# A nanobody interface with a PglD N-terminal domain-containing protein

The starting design is a nanobody directed at a PglD N-terminal domain-containing protein from Fusobacteriaceae, possibly a single domain of it. All structures and binding effects here are computed, not measured.

Target: MTEVILIGAGGHGKVVLDAVLSNPNTDIKIIGFLDDGDINEIHGIKKLGNIKDFVNFKDKKFHIALGNNKFREKIAKELGEENLISIIHKTAYISSISKVGNGTYIGAITVINPECEIGKGCIINTGTIVEHNSYIGDYSHLSYRILVGSESKISSGAMIDMGRIIERNSKIKG

Starting nanobody: QVQLQESGGGLVQAGGSLRLSCAASGNPVSILDMGWYRQAPGKEREFVAAIESSGSKYYADSVKGRFTISRDNAKNTVYLQMNSLKPEDTAVYYCASGYGDYWGQGTQVTVSS

Numbering is sequential along each chain and follows no antibody scheme.

The binder's Asp33 (CDR1) and Ser53 (CDR2) hydrogen-bond to the backbone of target Gly11, while its Ser54 and Ser56 engage the loop around target Asp35. In CDR3, Tyr99 rests on target Gly67 and Asn68, and Asp101 bonds to target Ser143 and Tyr144. The framework also takes part: Tyr37 and Trp103 meet target Met159, and Arg45 forms a salt bridge with target Asp161.

Every replacement is in the binder. Each variant is compared with the reference, the best design up to that point.

## CDR3 and CDR1

Computationally, the binder carrying Tyr102Val binds comparably to the reference. In CDR3, Tyr102 lies against target Met162, whereas valine finds no lasting partner; framework Phe47 gains contact with target Asn68. The ring appears dispensable, but the reference stands.

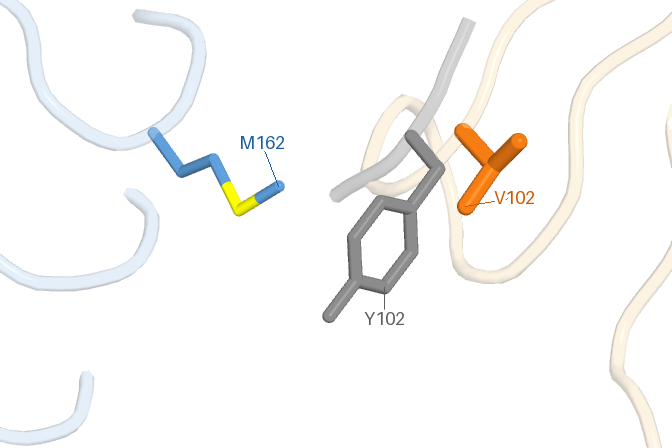
Tyr102Val beside target Met162, with the old side chain gray, the new one orange and target residues blue. Throughout, dashed lines are the polar contacts of just the one model drawn; a bond that most other predictions lack is treated as absent in the text.

If Gly98Asp/Tyr99His is introduced into CDR3, the prediction is weaker binding. Gly98 has no regular contact, and aspartate only grazes target Gly67, His141 and Met159. Histidine trades the tyrosine's contacts with target Gly67 and Asn68 for His12, His141 and a backbone bond to Ser143. A poorly paired charge or the smaller ring could be responsible.

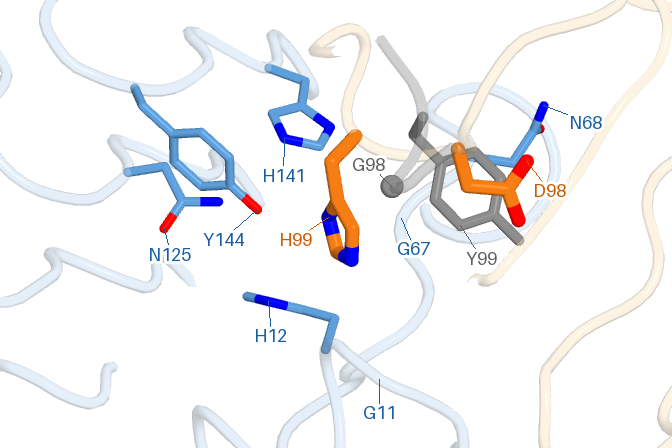
Gly98Asp/Tyr99His with target residues including His12, Gly67, Asn68 and His141.

With Asp33Asn, predicted affinity falls sharply, and the binder cannot be placed reliably. Asp33 touches target Gly10 and bonds to the backbone of Gly11. Asparagine is similar in size but neutral, suggesting that the charge matters: a carboxylate is a strong acceptor for backbone NH groups.

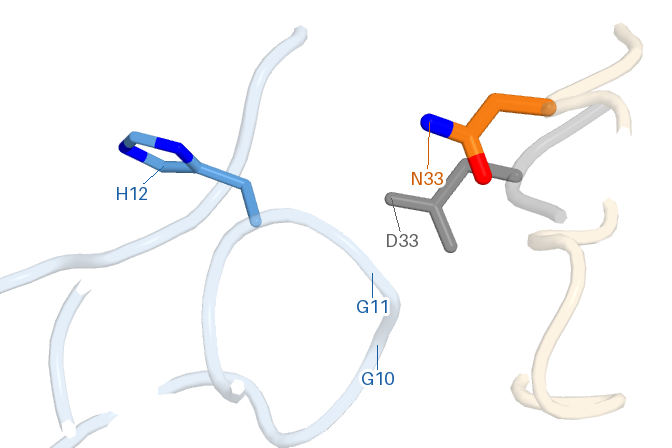
Asp33Asn near target Gly10, Gly11 and His12.

The Val29Ile variant is computed to bind about as well as the reference. Neither side chain at this CDR1 position keeps contact with the target, so the added carbon has little to offer. Valine stays.

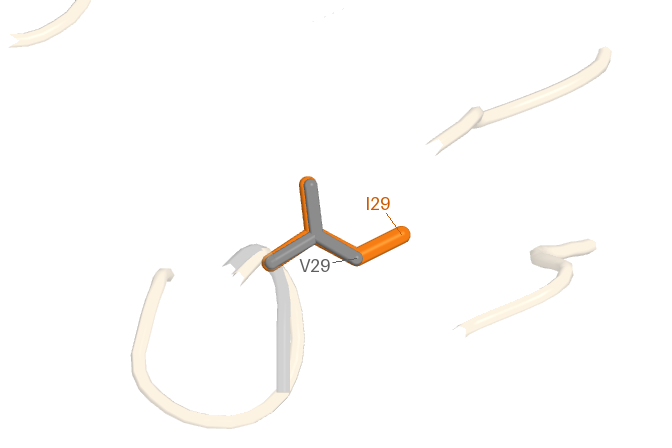
Val29Ile, with no target residue close enough to draw.

## CDR2 and the CDR3 tyrosines

Introducing Gly55Ala/Tyr99Gln brings a large predicted impairment, with no dependable binding position. In the reference, Gly55 of CDR2 skims target Gly37 and Tyr99 covers target Gly67 and Asn68. Alanine may strain a turn that needs glycine, and glutamine removes an aromatic surface, but this pair cannot separate the effects.

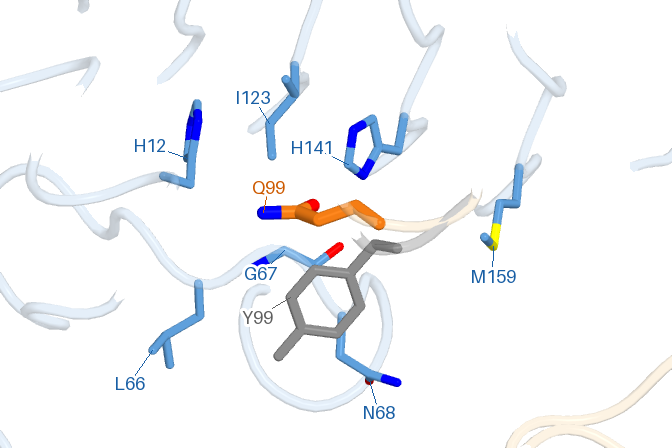
Tyr99Gln from the double variant, laid onto the earlier pose near target Gly67, Asn68 and His141.

For Ser53Arg/Ser56Lys, expected affinity is much lower, and again the complex is uncertain. Ser53 bonds to the backbone of target Gly11; Ser56 bonds to target Asp35 and the backbone of Asp36 and Gly37. Positive charges might seem suited to this acidic loop, but one or both long side chains probably lack room.

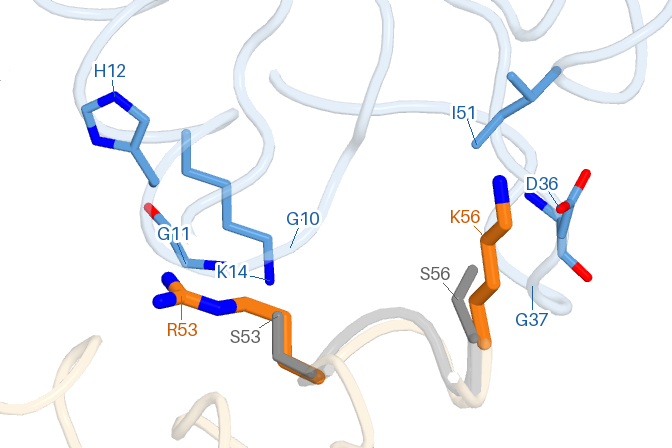
Ser53Arg/Ser56Lys laid onto the earlier pose, near target Gly11, Lys14, Asp36 and Gly37.

Computationally, Ser56Ala compares favorably with the reference. Alanine gives up the serine's hydrogen bonds but still nestles against target Asp36. Those bonds may not repay the cost of stripping water from the hydroxyl, so a small nonpolar group can do better. This variant becomes the reference.

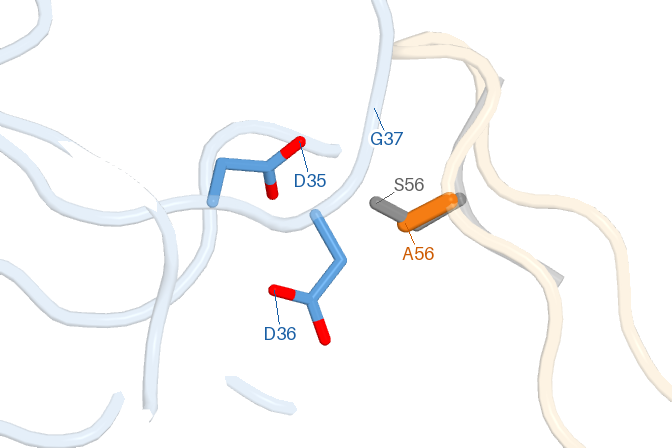
Ser56Ala beside target Asp35, Asp36 and Gly37.

If Tyr59Asp/Tyr102Asn is introduced, the predicted verdict is little change. Position 59, in CDR2, just brushes target Phe71 with either side chain, and Asn102 lets go of target Met162. The binder's Asp33 also loses contact with target Gly10, and its Asp101 loses the bond to target Ser143. Both tyrosines seem peripheral, and the reference is kept.

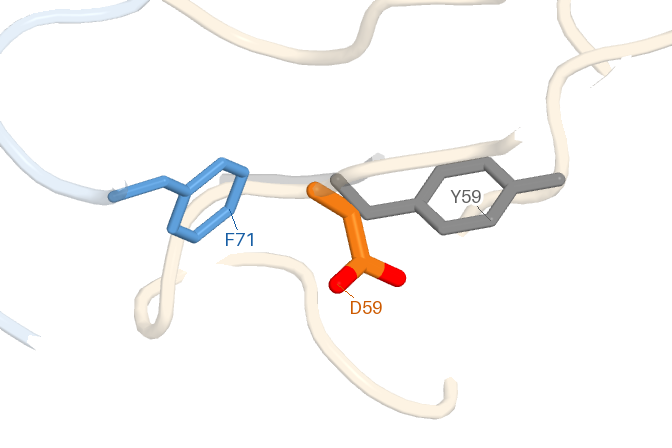
Tyr59Asp from the double variant, near target Phe71.

With Tyr99Gln alone, predicted affinity worsens. Glutamine keeps the contact with target Gly67 and reaches His141, but leaves Asn68. A broad ring probably covers the exposed backbone at glycine better than a flexible amide does. The loss is smaller than with Gly55Ala/Tyr99Gln, which casts suspicion on Ala55, although the reference has since changed.

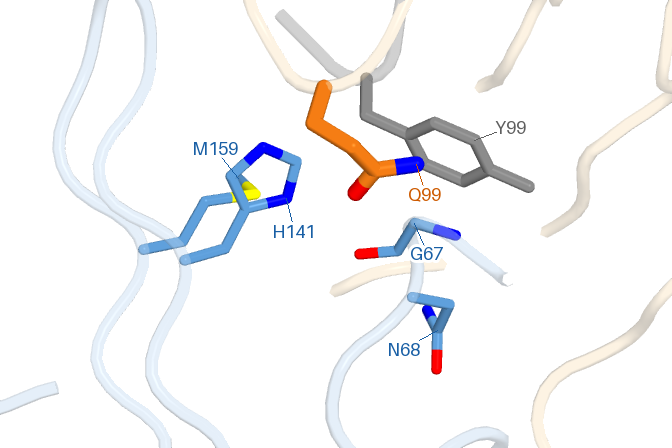
Tyr99Gln among target Gly67, Asn68, His141 and Met159.

The binder carrying Ser54Tyr/Tyr59Gly is computed to bind far less well and has no trustworthy placement. Ser54 fits against target Ala9 and Ile39, bonds to Asp35, and pairs its backbone with Asp38 and Ile39. Tyrosine is probably too large for this niche, though glycine at 59 could also loosen the strand.

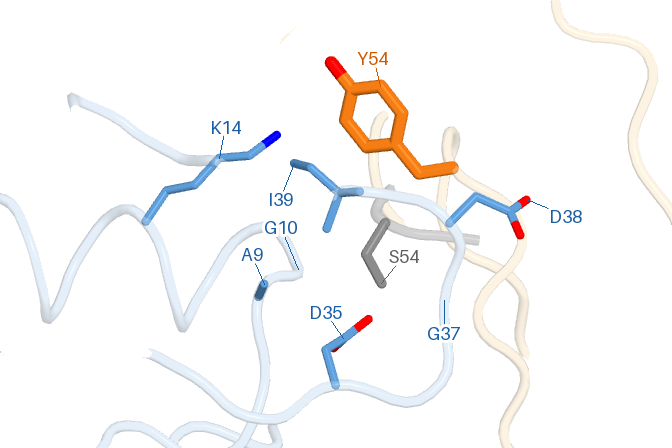
Ser54Tyr from the double variant, laid onto the earlier pose near target Ala9, Asp35, Asp38 and Ile39.

## Around target Met162, and CDR2 contacts

Introducing Asp101Gln improves predicted binding. Aspartate bonds to target Ser143 and Tyr144; glutamine loses those bonds in this model but lies against both Tyr144 and Met162. The binder's Tyr99 also gains target His141. A longer, neutral side chain plausibly suits these aromatic and greasy neighbors better than a charge. The new reference carries Ala56 and Gln101.

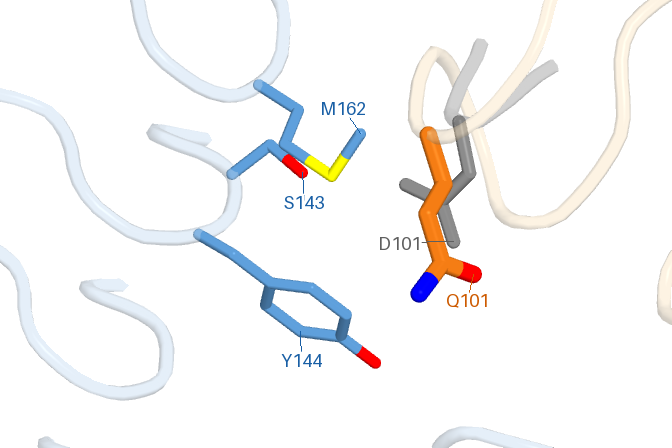
Asp101Gln with target Ser143, Tyr144 and Met162.

For Gly100Pro, expected affinity drops steeply. Gly100 makes a backbone hydrogen bond with target Met162, which proline, rigid and lacking an NH, exchanges for contact with Met159. The binder appears to shift: Tyr37 leaves target Met159, the Arg45 salt bridge breaks, and Tyr99 moves from target Asn68 to His12. Binder Lys64 also approaches the like-charged target Lys74.

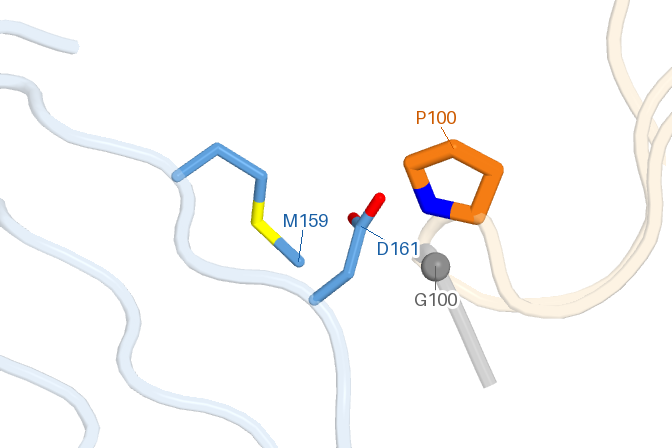
Gly100Pro near target Met159 and Asp161.

Computationally, Ser54Gly/Tyr58Arg compares very unfavorably with the reference, and its position on the target is unresolved. Glycine removes the hydroxyl that bonds to target Asp35, while arginine replaces a CDR2 ring lying against target Phe71. Either loss could be the cause.

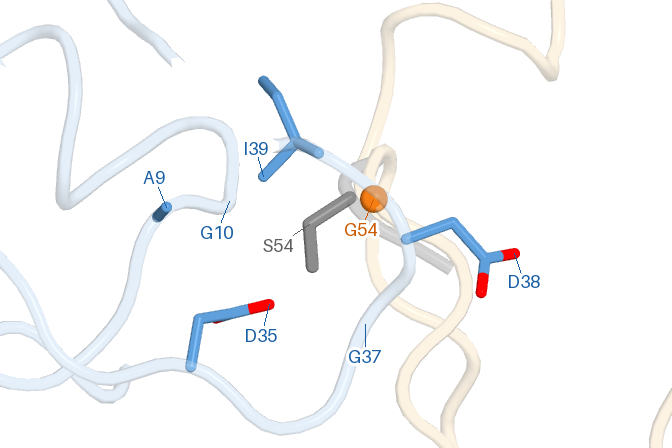
Ser54Gly from the double variant, laid onto the earlier pose near target Ala9, Asp35 and Ile39.

If Tyr102Ala is introduced, predicted binding is essentially unchanged. By now the tyrosine only grazes target Met162, and alanine makes no regular contact. As with valine, removing the ring seems to cost little. The reference stays as it is.

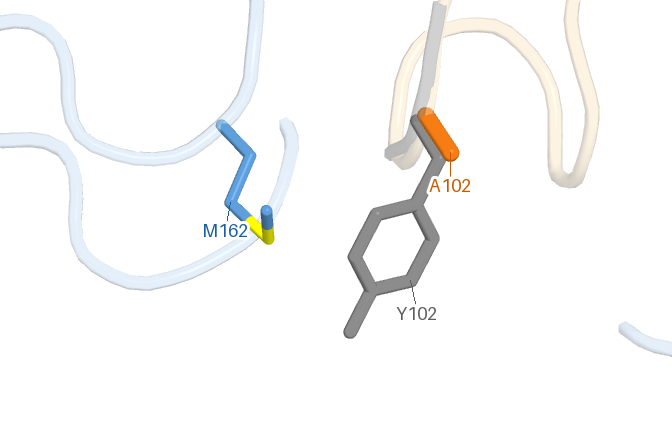
Tyr102Ala beside target Met162.

With Gly100Ser, predicted affinity declines. Serine loses the backbone bond to target Met162 and only brushes Met159 and Asp161. As with proline, the Tyr37 contact and Arg45 salt bridge disappear, and here Tyr99 also leaves target His141. Since serine retains an NH, glycine's small size or backbone freedom is probably what matters.

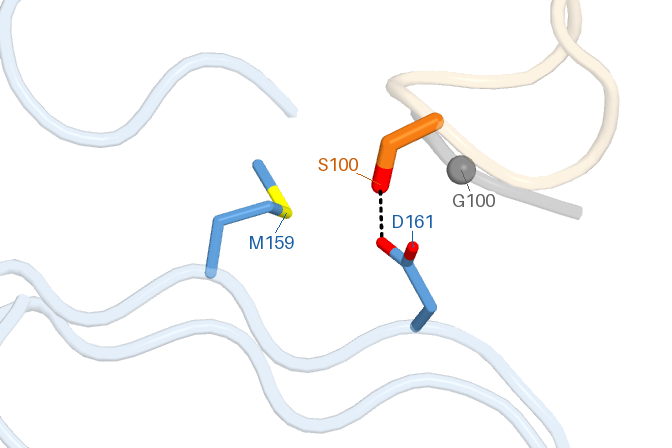
Gly100Ser near target Met159 and Asp161.

## The ends of CDR2

The Tyr59Ile/Tyr102Ala variant is computed to bind better and becomes the reference. Ile59 touches target Phe71 as lightly as tyrosine does, and Ala102 has no steady partner, but binder Tyr58 gains contact with target Leu66. Because Tyr102Ala alone is neutral, the gain points to Ile59, perhaps together with Ala102. Its own contacts do not explain this; a branched side chain may steady the strand bearing Tyr58.

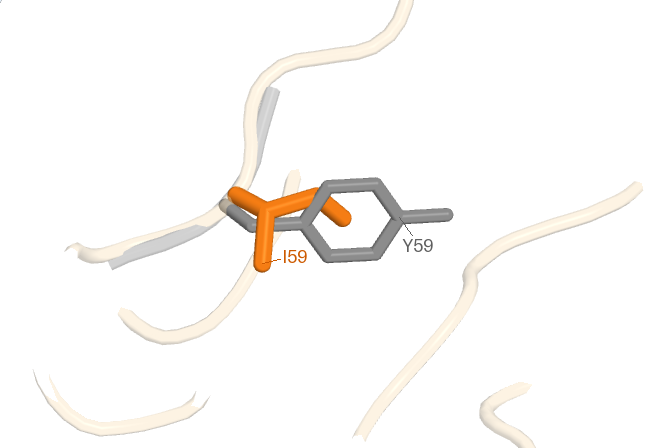
Tyr59Ile from the double variant, with no target residue close enough to draw.

Introducing Ser54Ala causes a large predicted impairment. Alanine keeps the backbone bond to target Asp38 and contact with Ile39, but loses Ala9 and the bond to Asp35. Binder Ser53 also loses its bond to target Gly11, and Tyr58 leaves target Leu66. Unlike the hydroxyl at 56, this one appears to anchor the loop, consistent with the tyrosine and glycine variants. Serine stays.

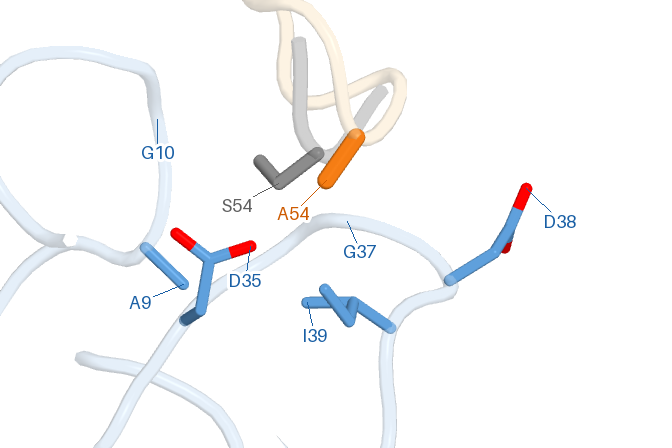
Ser54Ala with target Ala9, Asp35, Asp38 and Ile39.

## The interface as a whole

The best design carries Ser56Ala/Tyr59Ile/Asp101Gln/Tyr102Ala. It is predicted to bind far better than the start, with a confidently modelled interface.

Final nanobody: QVQLQESGGGLVQAGGSLRLSCAASGNPVSILDMGWYRQAPGKEREFVAAIESSGAKYIADSVKGRFTISRDNAKNTVYLQMNSLKPEDTAVYYCASGYGQAWGQGTQVTVSS

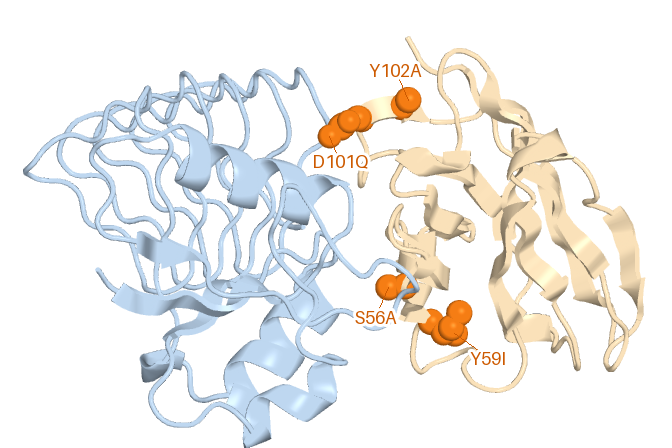
The final complex, with the target pale blue, the binder pale orange and side chains that differ from the start as orange spheres.

At the target's glycine-rich stretch and acidic loop, the predictions favor a charged Asp33 against the Gly11 backbone, a Ser54 hydroxyl for Asp35, and a small nonpolar Ala56 beside Asp36. Binder Ser53 and Gly55 are best left small, though each is tested only in a pair.

Around target Leu66 to Phe71, the favored design presents the rings of Phe47, Tyr58 and Tyr99, with direct evidence for Tyr99 and likely indirect help from Ile59. Near target Tyr144 and Met162, the predictions prefer Gly100 and a neutral Gln101, which hydrogen-bonds to Tyr144 in the final model. Framework Tyr37, Arg45 and Trp103 hold target Met159 and Asp161. Positions 29 and 102 tolerate the replacements tried.

The predictions argue against neutralizing Asp33, removing the Ser54 hydroxyl, crowding CDR2 with large side chains, giving up Tyr99, or adding a side chain at position 100.